Interviewer: The site on this target, a TlpA family protein disulfide reductase from Comamonadaceae, mixes greasy side chains, charges and exposed loop backbone. How does a small binder satisfy all three?

The target sequence is: MPPNRRRCLQLLAGALGGTWGSHALAREATASPPAQVVGRLAPWPARQATPALKALALDGHSRSLPDFAGAPLILNFWATYCAPCRLEMPQFNQLLVRHQARGLRVLAVNHGEMPARVLQFLQTVPFHGDVLLDRSQTQLPAWGGMALPTSFVIDAQGRARFWHMGEIDWLGADVQAALQTVLQG

The starting 66-residue minibinder is: MSEGRDRRLYIIRFSNGRVHLLAVEDGEIAYAFFFKSLEDMYRYIEENPSYFEDFEWEDTYERDEQ

Here is the predicted structure of the unmutated complex.
Amino acid sequence: MPPNRRRCLQLLAGALGGTWGSHALAREATASPPAQVVGRLAPWPARQATPALKALALDGHSRSLPDFAGAPLILNFWATYCAPCRLEMPQFNQLLVRHQARGLRVLAVNHGEMPARVLQFLQTVPFHGDVLLDRSQTQLPAWGGMALPTSFVIDAQGRARFWHMGEIDWLGADVQAALQTVLQG
Amino acid sequence: MSEGRDRRLYIIRFSNGRVHLLAVEDGEIAYAFFFKSLEDMYRYIEENPSYFEDFEWEDTYERDEQ
């Protein structure tokens, strides 16, 4: 048994007691960069294509990334139980107002929850962007994400330009400067 | 454990091998991490200790499906 695996089981306080093979699997290593500057949008890796997105809207209609082409887009992965995800929603509402003339859209993709739960939540938390449902939890991994919240900034040509894993101050100067590079043009 | 902040990690293992790791601060989920396997989770924690070093580990919970 690998010593790191056994030590991690003890540190995790779980009764895992499992025997696992080596850590030779590299699936997570290609999903997102391990190093980011907390609170700043990181550039999307130049060698990675923009992934596809396909999910159901709350009305049951399928939406995909081309449905949002022609204007800048913030793609946000969230869930109702995620406290910082909830804190970002008023900020997104402010961005939508601020950049209405540029056609900014915010697309909030719910990770794994039932439509009724999401609808109930939105009755008490105002959000003026678009909401999609990813009940199978396949869209976040396809974008290389592994945590909530995770967000991506996409230009009007449908190309991913920036990303961030974790909470971010969407109204902060550094984030606004990065957004301006996508809003222009 | 200590007063001021209650920071705990909960592991949820699913029958298909997927793992959710919930970072809870003062009763609220501050991060939700999703891994394809427990092996991937351990590797991520070892590679990114700063995300997890201030959290106390809790019991593992198991579920049949996601």

Designer: We can compare mutants, each against the best design so far, the parent sequence. Every structure here is a computed model, and every binding outcome is a prediction drawn from it, with nothing measured.

Interviewer: What does p.Ala30Phe do in the binder's third strand?

Designer: Predicted affinity stays about level. Alanine only grazes target Pro84 and Leu148, and the much larger ring does no more. Ala30 stays.

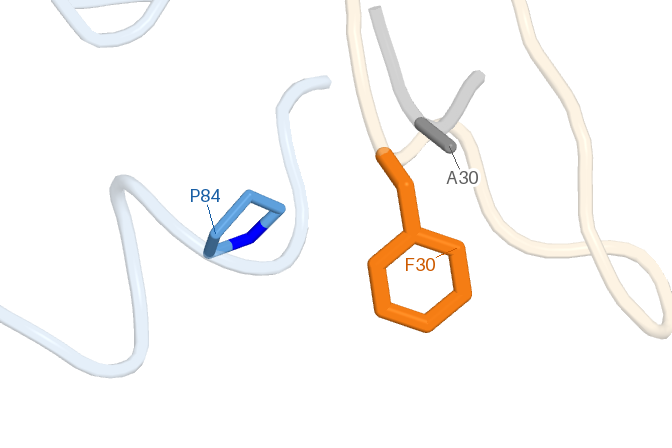
The p.Ala30Phe site beside target Pro84, with the old side chain gray, the new one orange and target residues blue. These views use one predicted model apiece and draw its polar contacts as dashes; the text counts only contacts that most of the models share.

Interviewer: And p.Glu58Gly, in a binder loop?

Designer: That is expected to enhance affinity, and it joins the parent sequence. The binder sits differently, but neither residue keeps a contact with the target, so the contacts don't explain the gain.

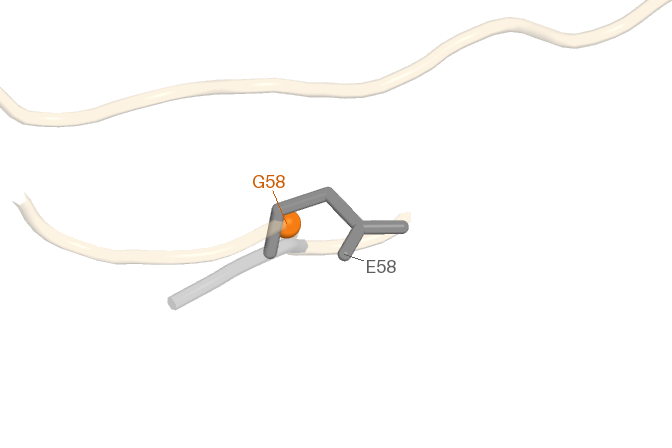
The p.Glu58Gly site, with the old binder overlaid on the new pose.

Interviewer: What about p.Phe33Met, in the third strand?

Designer: The modelled interaction is about as strong. Phenylalanine rests against target Ala147, methionine against Met146, while binder Tyr51 moves from target Met165 to Pro34. This looks like an even trade of nonpolar contacts, and Phe33 is retained.

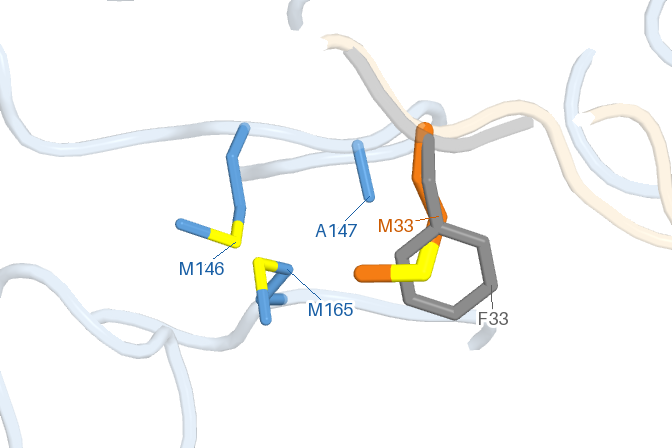
The p.Phe33Met site with target Met146, Ala147 and Met165.

Interviewer: Next door, how does p.Phe34His fare?

Designer: It is expected to reduce affinity sharply and is dropped. Phe34 nestles among target His111, Leu140, Ala147 and Leu148, and its backbone hydrogen-bonds to that of Met146. The mutant cannot be placed reliably. Presumably a smaller, more polar ring suits this largely hydrophobic pocket poorly.

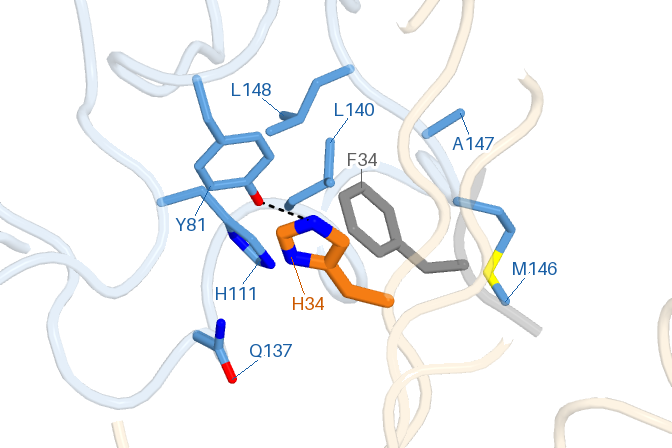
The p.Phe34His site among target His111, Leu140, Met146, Ala147 and Leu148.

Interviewer: What happens with p.Arg8Trp, in the first strand?

Designer: Expected affinity hardly moves. Neither side chain engages the target steadily, which may be why swapping a charge for a large ring matters so little. Arg8 remains.

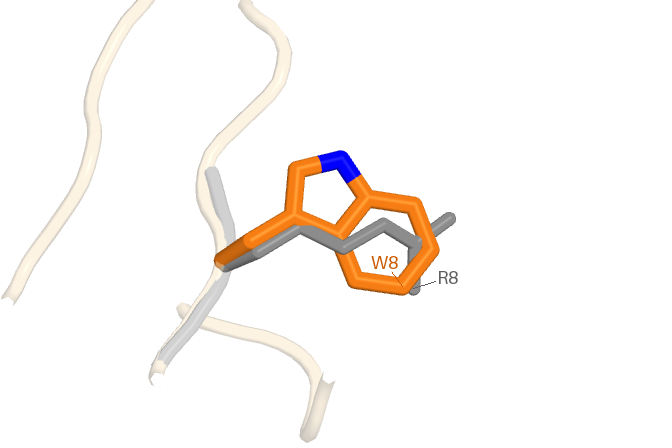
The p.Arg8Trp site, with the old binder overlaid on the new pose.

Interviewer: And p.Ile29Lys, in the third strand?

Designer: The modelled interaction gets far weaker, so the parent sequence stands. Ile29 lies against target Leu11 and Tyr81 and makes a backbone hydrogen bond with Ala83. With lysine, no dependable binding arrangement emerges. Putting a charge against those nonpolar surfaces is probably costly.

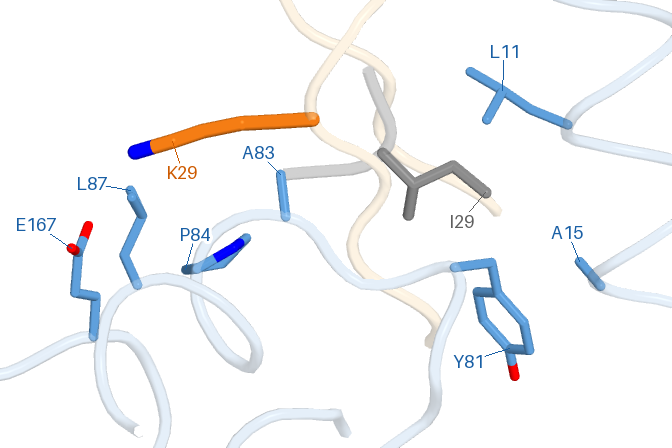
The p.Ile29Lys site with target Leu11, Tyr81 and Ala83.

Interviewer: Suppose that strand takes p.Ala30Ser, p.Ala32Ile and p.Phe34Glu together?

Designer: Predicted affinity falls steeply, and none is kept. In a different pose, Ser30 makes a backbone hydrogen bond with target Glu167. Ile32 keeps alanine's backbone bond to target Leu148, but its packing moves from that residue to Cys82. Glu34 keeps the Met146 backbone bond and hydrogen-bonds to target Tyr81 and His111, replacing the ring's hydrophobic contacts. Losing those is a plausible cause, though the mutations aren't separated.

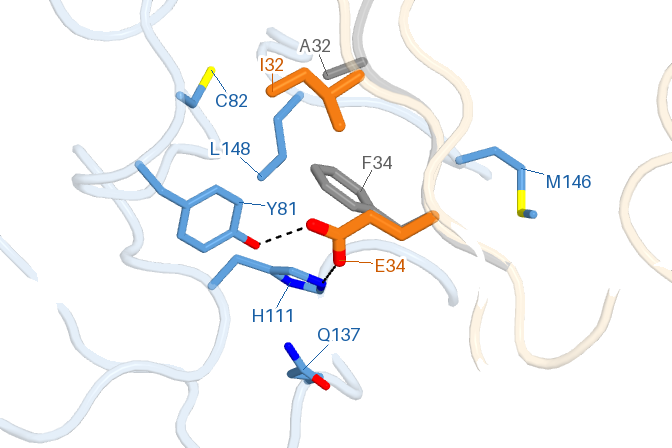
The p.Phe34Glu and p.Ala32Ile sites with target Tyr81, Cys82, His111, Met146 and Leu148.

Interviewer: How about p.Ile29Val?

Designer: The modelled interaction gets stronger, and this mutant becomes the parent sequence. Valine keeps the contact with target Tyr81 and the backbone bond to Ala83, while giving up Leu11. It is still hydrophobic and beta-branched, which suits a strand, and being one carbon smaller may let the binder settle more comfortably.

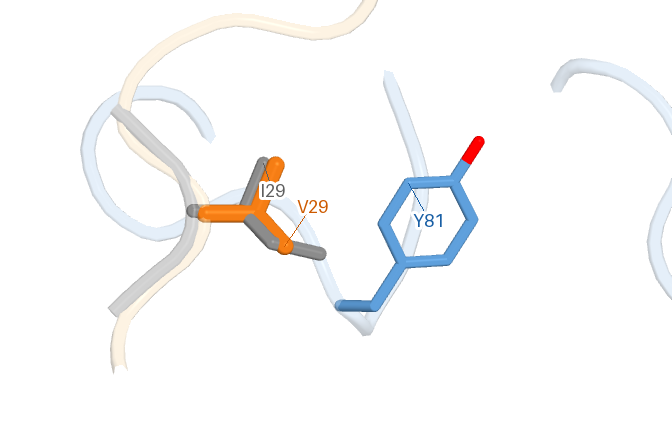
The p.Ile29Val site beside target Tyr81.

Interviewer: What does p.Phe34Trp do?

Designer: It is expected to reduce affinity greatly, so Phe34 stays. Where phenylalanine fits among target His111, Leu140, Ala147 and Leu148, tryptophan yields no trustworthy pose. It may simply be too bulky. Taken with histidine, this suggests that an aromatic ring also needs suitable size and polarity here.

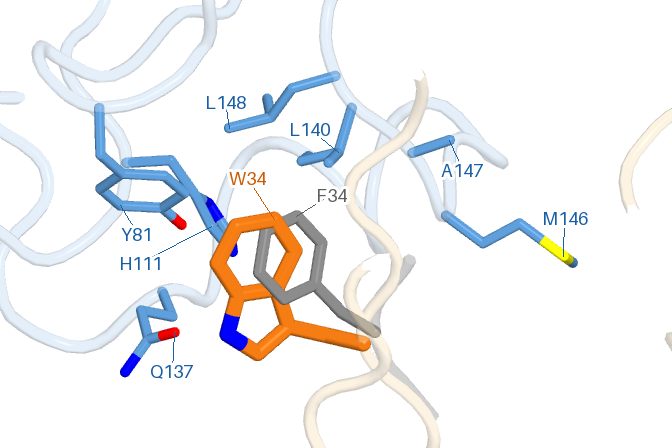
The p.Phe34Trp site among target His111, Leu140, Ala147 and Leu148.

Interviewer: And p.Glu28Arg, earlier in that strand?

Designer: A much weaker interaction is predicted, and Glu28 is retained. Both residues touch target Ala83, but glutamate forms a salt bridge with target Arg86, whereas arginine puts a second positive charge beside it. Turning attraction into repulsion likely explains the loss.

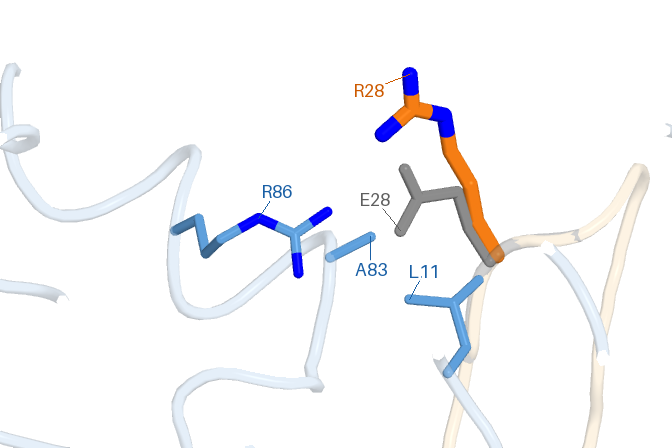
The p.Glu28Arg site with target Leu11, Ala83 and Arg86.

Interviewer: In the second helix, what about p.Tyr51Phe?

Designer: It leaves predicted affinity essentially unchanged and isn't adopted. Tyrosine leans on target Met165, while phenylalanine, in a different pose, has no lasting partner. That contact appears dispensable.

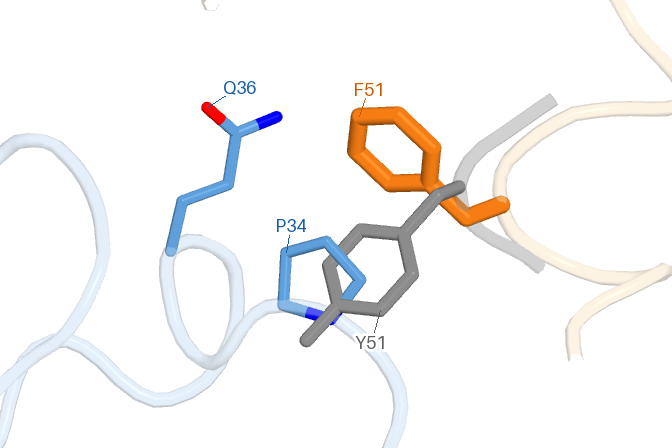
The p.Tyr51Phe site with target Pro34 and Gln36.

Interviewer: What if p.Tyr31Met and p.Ser50Ala accompany p.Tyr51Phe?

Designer: Together they are expected to enhance affinity, and all three enter the parent sequence. In the third strand, Tyr31 only brushes target Leu148 and Gly166, whereas Met31 lies along Ala147, Met165 and Gly166. A flexible chain may follow that surface better than a rigid ring. Position 50 has no steady contact either way, position 51 loses Met165, and binder Trp57 gains target Cys8. This mutant alone can't apportion the credit.

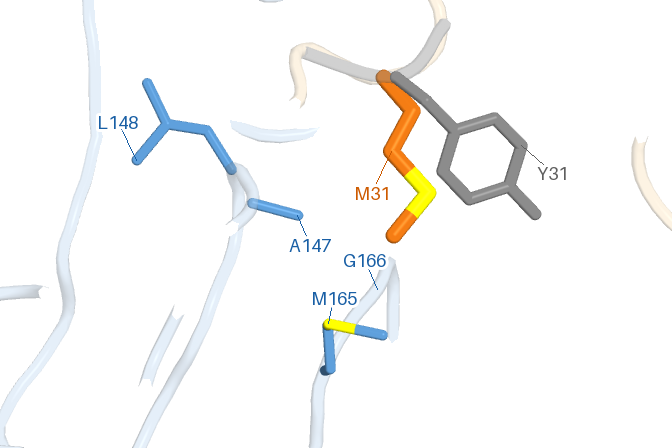
The p.Tyr31Met site with target Ala147, Leu148, Met165 and Gly166.

Interviewer: How do p.Glu28Met, p.Val29Phe and p.Ala32Trp fare together?

Designer: The modelled interaction gets much weaker, and the set is discarded. Met28 touches target Leu87, giving up Ala83 and the Arg86 salt bridge. Phe29 rests on target Ala83 and Pro84, losing valine's backbone bond and Tyr81 contact. Trp32 now meets Tyr81 and keeps the Leu148 backbone bond. The added hydrophobic bulk apparently can't replace the lost polar pairings, though no single mutation can be blamed.

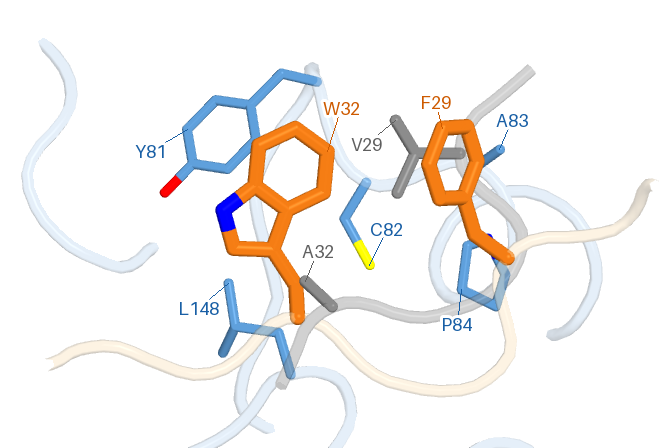
The p.Ala32Trp and p.Val29Phe sites with target Tyr81, Ala83, Pro84 and Leu148.

Interviewer: And p.Met31Tyr on its own?

Designer: This reversal is expected to reduce affinity, so Met31 stays. Its packing against target Ala147, Met165 and Gly166 gives way to glancing contact with Leu148 and Gly166. Binder Ala32 gains packing against Leu148, but Tyr42 loses target Leu12 and Trp57 loses target Cys8. With positions 50 and 51 unchanged, this supports methionine's own contribution to the earlier gain.

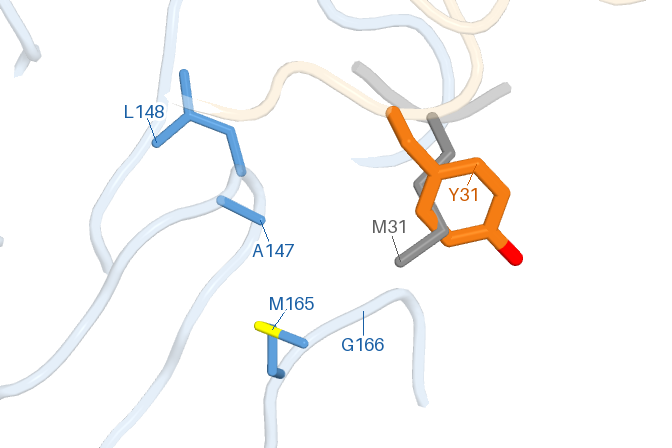
The p.Met31Tyr site with target Ala147, Leu148, Met165 and Gly166.

Interviewer: What does p.Glu46Asp do in the first helix?

Designer: Modelled affinity is much the same, and Glu46 stays. Glutamate has a hydrogen bond involving backbone with target Arg5, while the shorter aspartate has no stable contact, so that bond seems to add little.

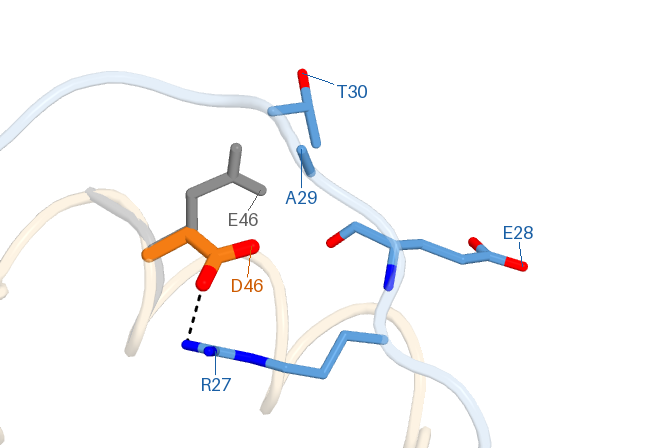
The p.Glu46Asp site with target Arg27, Glu28, Ala29 and Thr30.

Interviewer: Which design ranks highest overall?

Designer: The one carrying p.Ile29Val, p.Tyr31Met, p.Ser50Ala, p.Tyr51Phe and p.Glu58Gly. Its interface is modelled with confidence, and its predicted binding is far stronger than the starting design's.

Its sequence is: MSEGRDRRLYIIRFSNGRVHLLAVEDGEVAMAFFFKSLEDMYRYIEENPAFFEDFEWGDTYERDEQ

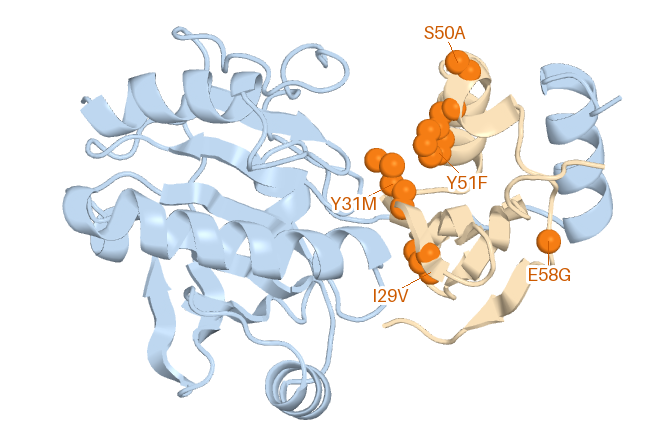
The final complex, with the target pale blue, the binder pale orange and side chains that differ from the start as orange spheres.

Interviewer: So what does this target want from a binder?

Designer: The predictions favor a strand whose backbone at positions 29, 32 and 34 hydrogen-bonds to target Ala83, Leu148 and Met146. Along it, they favor glutamate at 28 facing target Arg86, compact valine at 29 against Tyr81, flexible methionine at 31 across Ala147, Met165 and Gly166, and phenylalanine at 34 in the pocket by His111 and Leu140. Binder Ile11, Leu38, Tyr42 and Trp57 add hydrophobic contact with the target's N-terminal helix, though no mutant tests them. Position 32 remains alanine, with larger residues seen only in combinations. The predictions argue against positive charge at 28 or 29, loading 28, 29 and 32 with hydrophobic bulk at once, and a larger or more polar side chain at 34.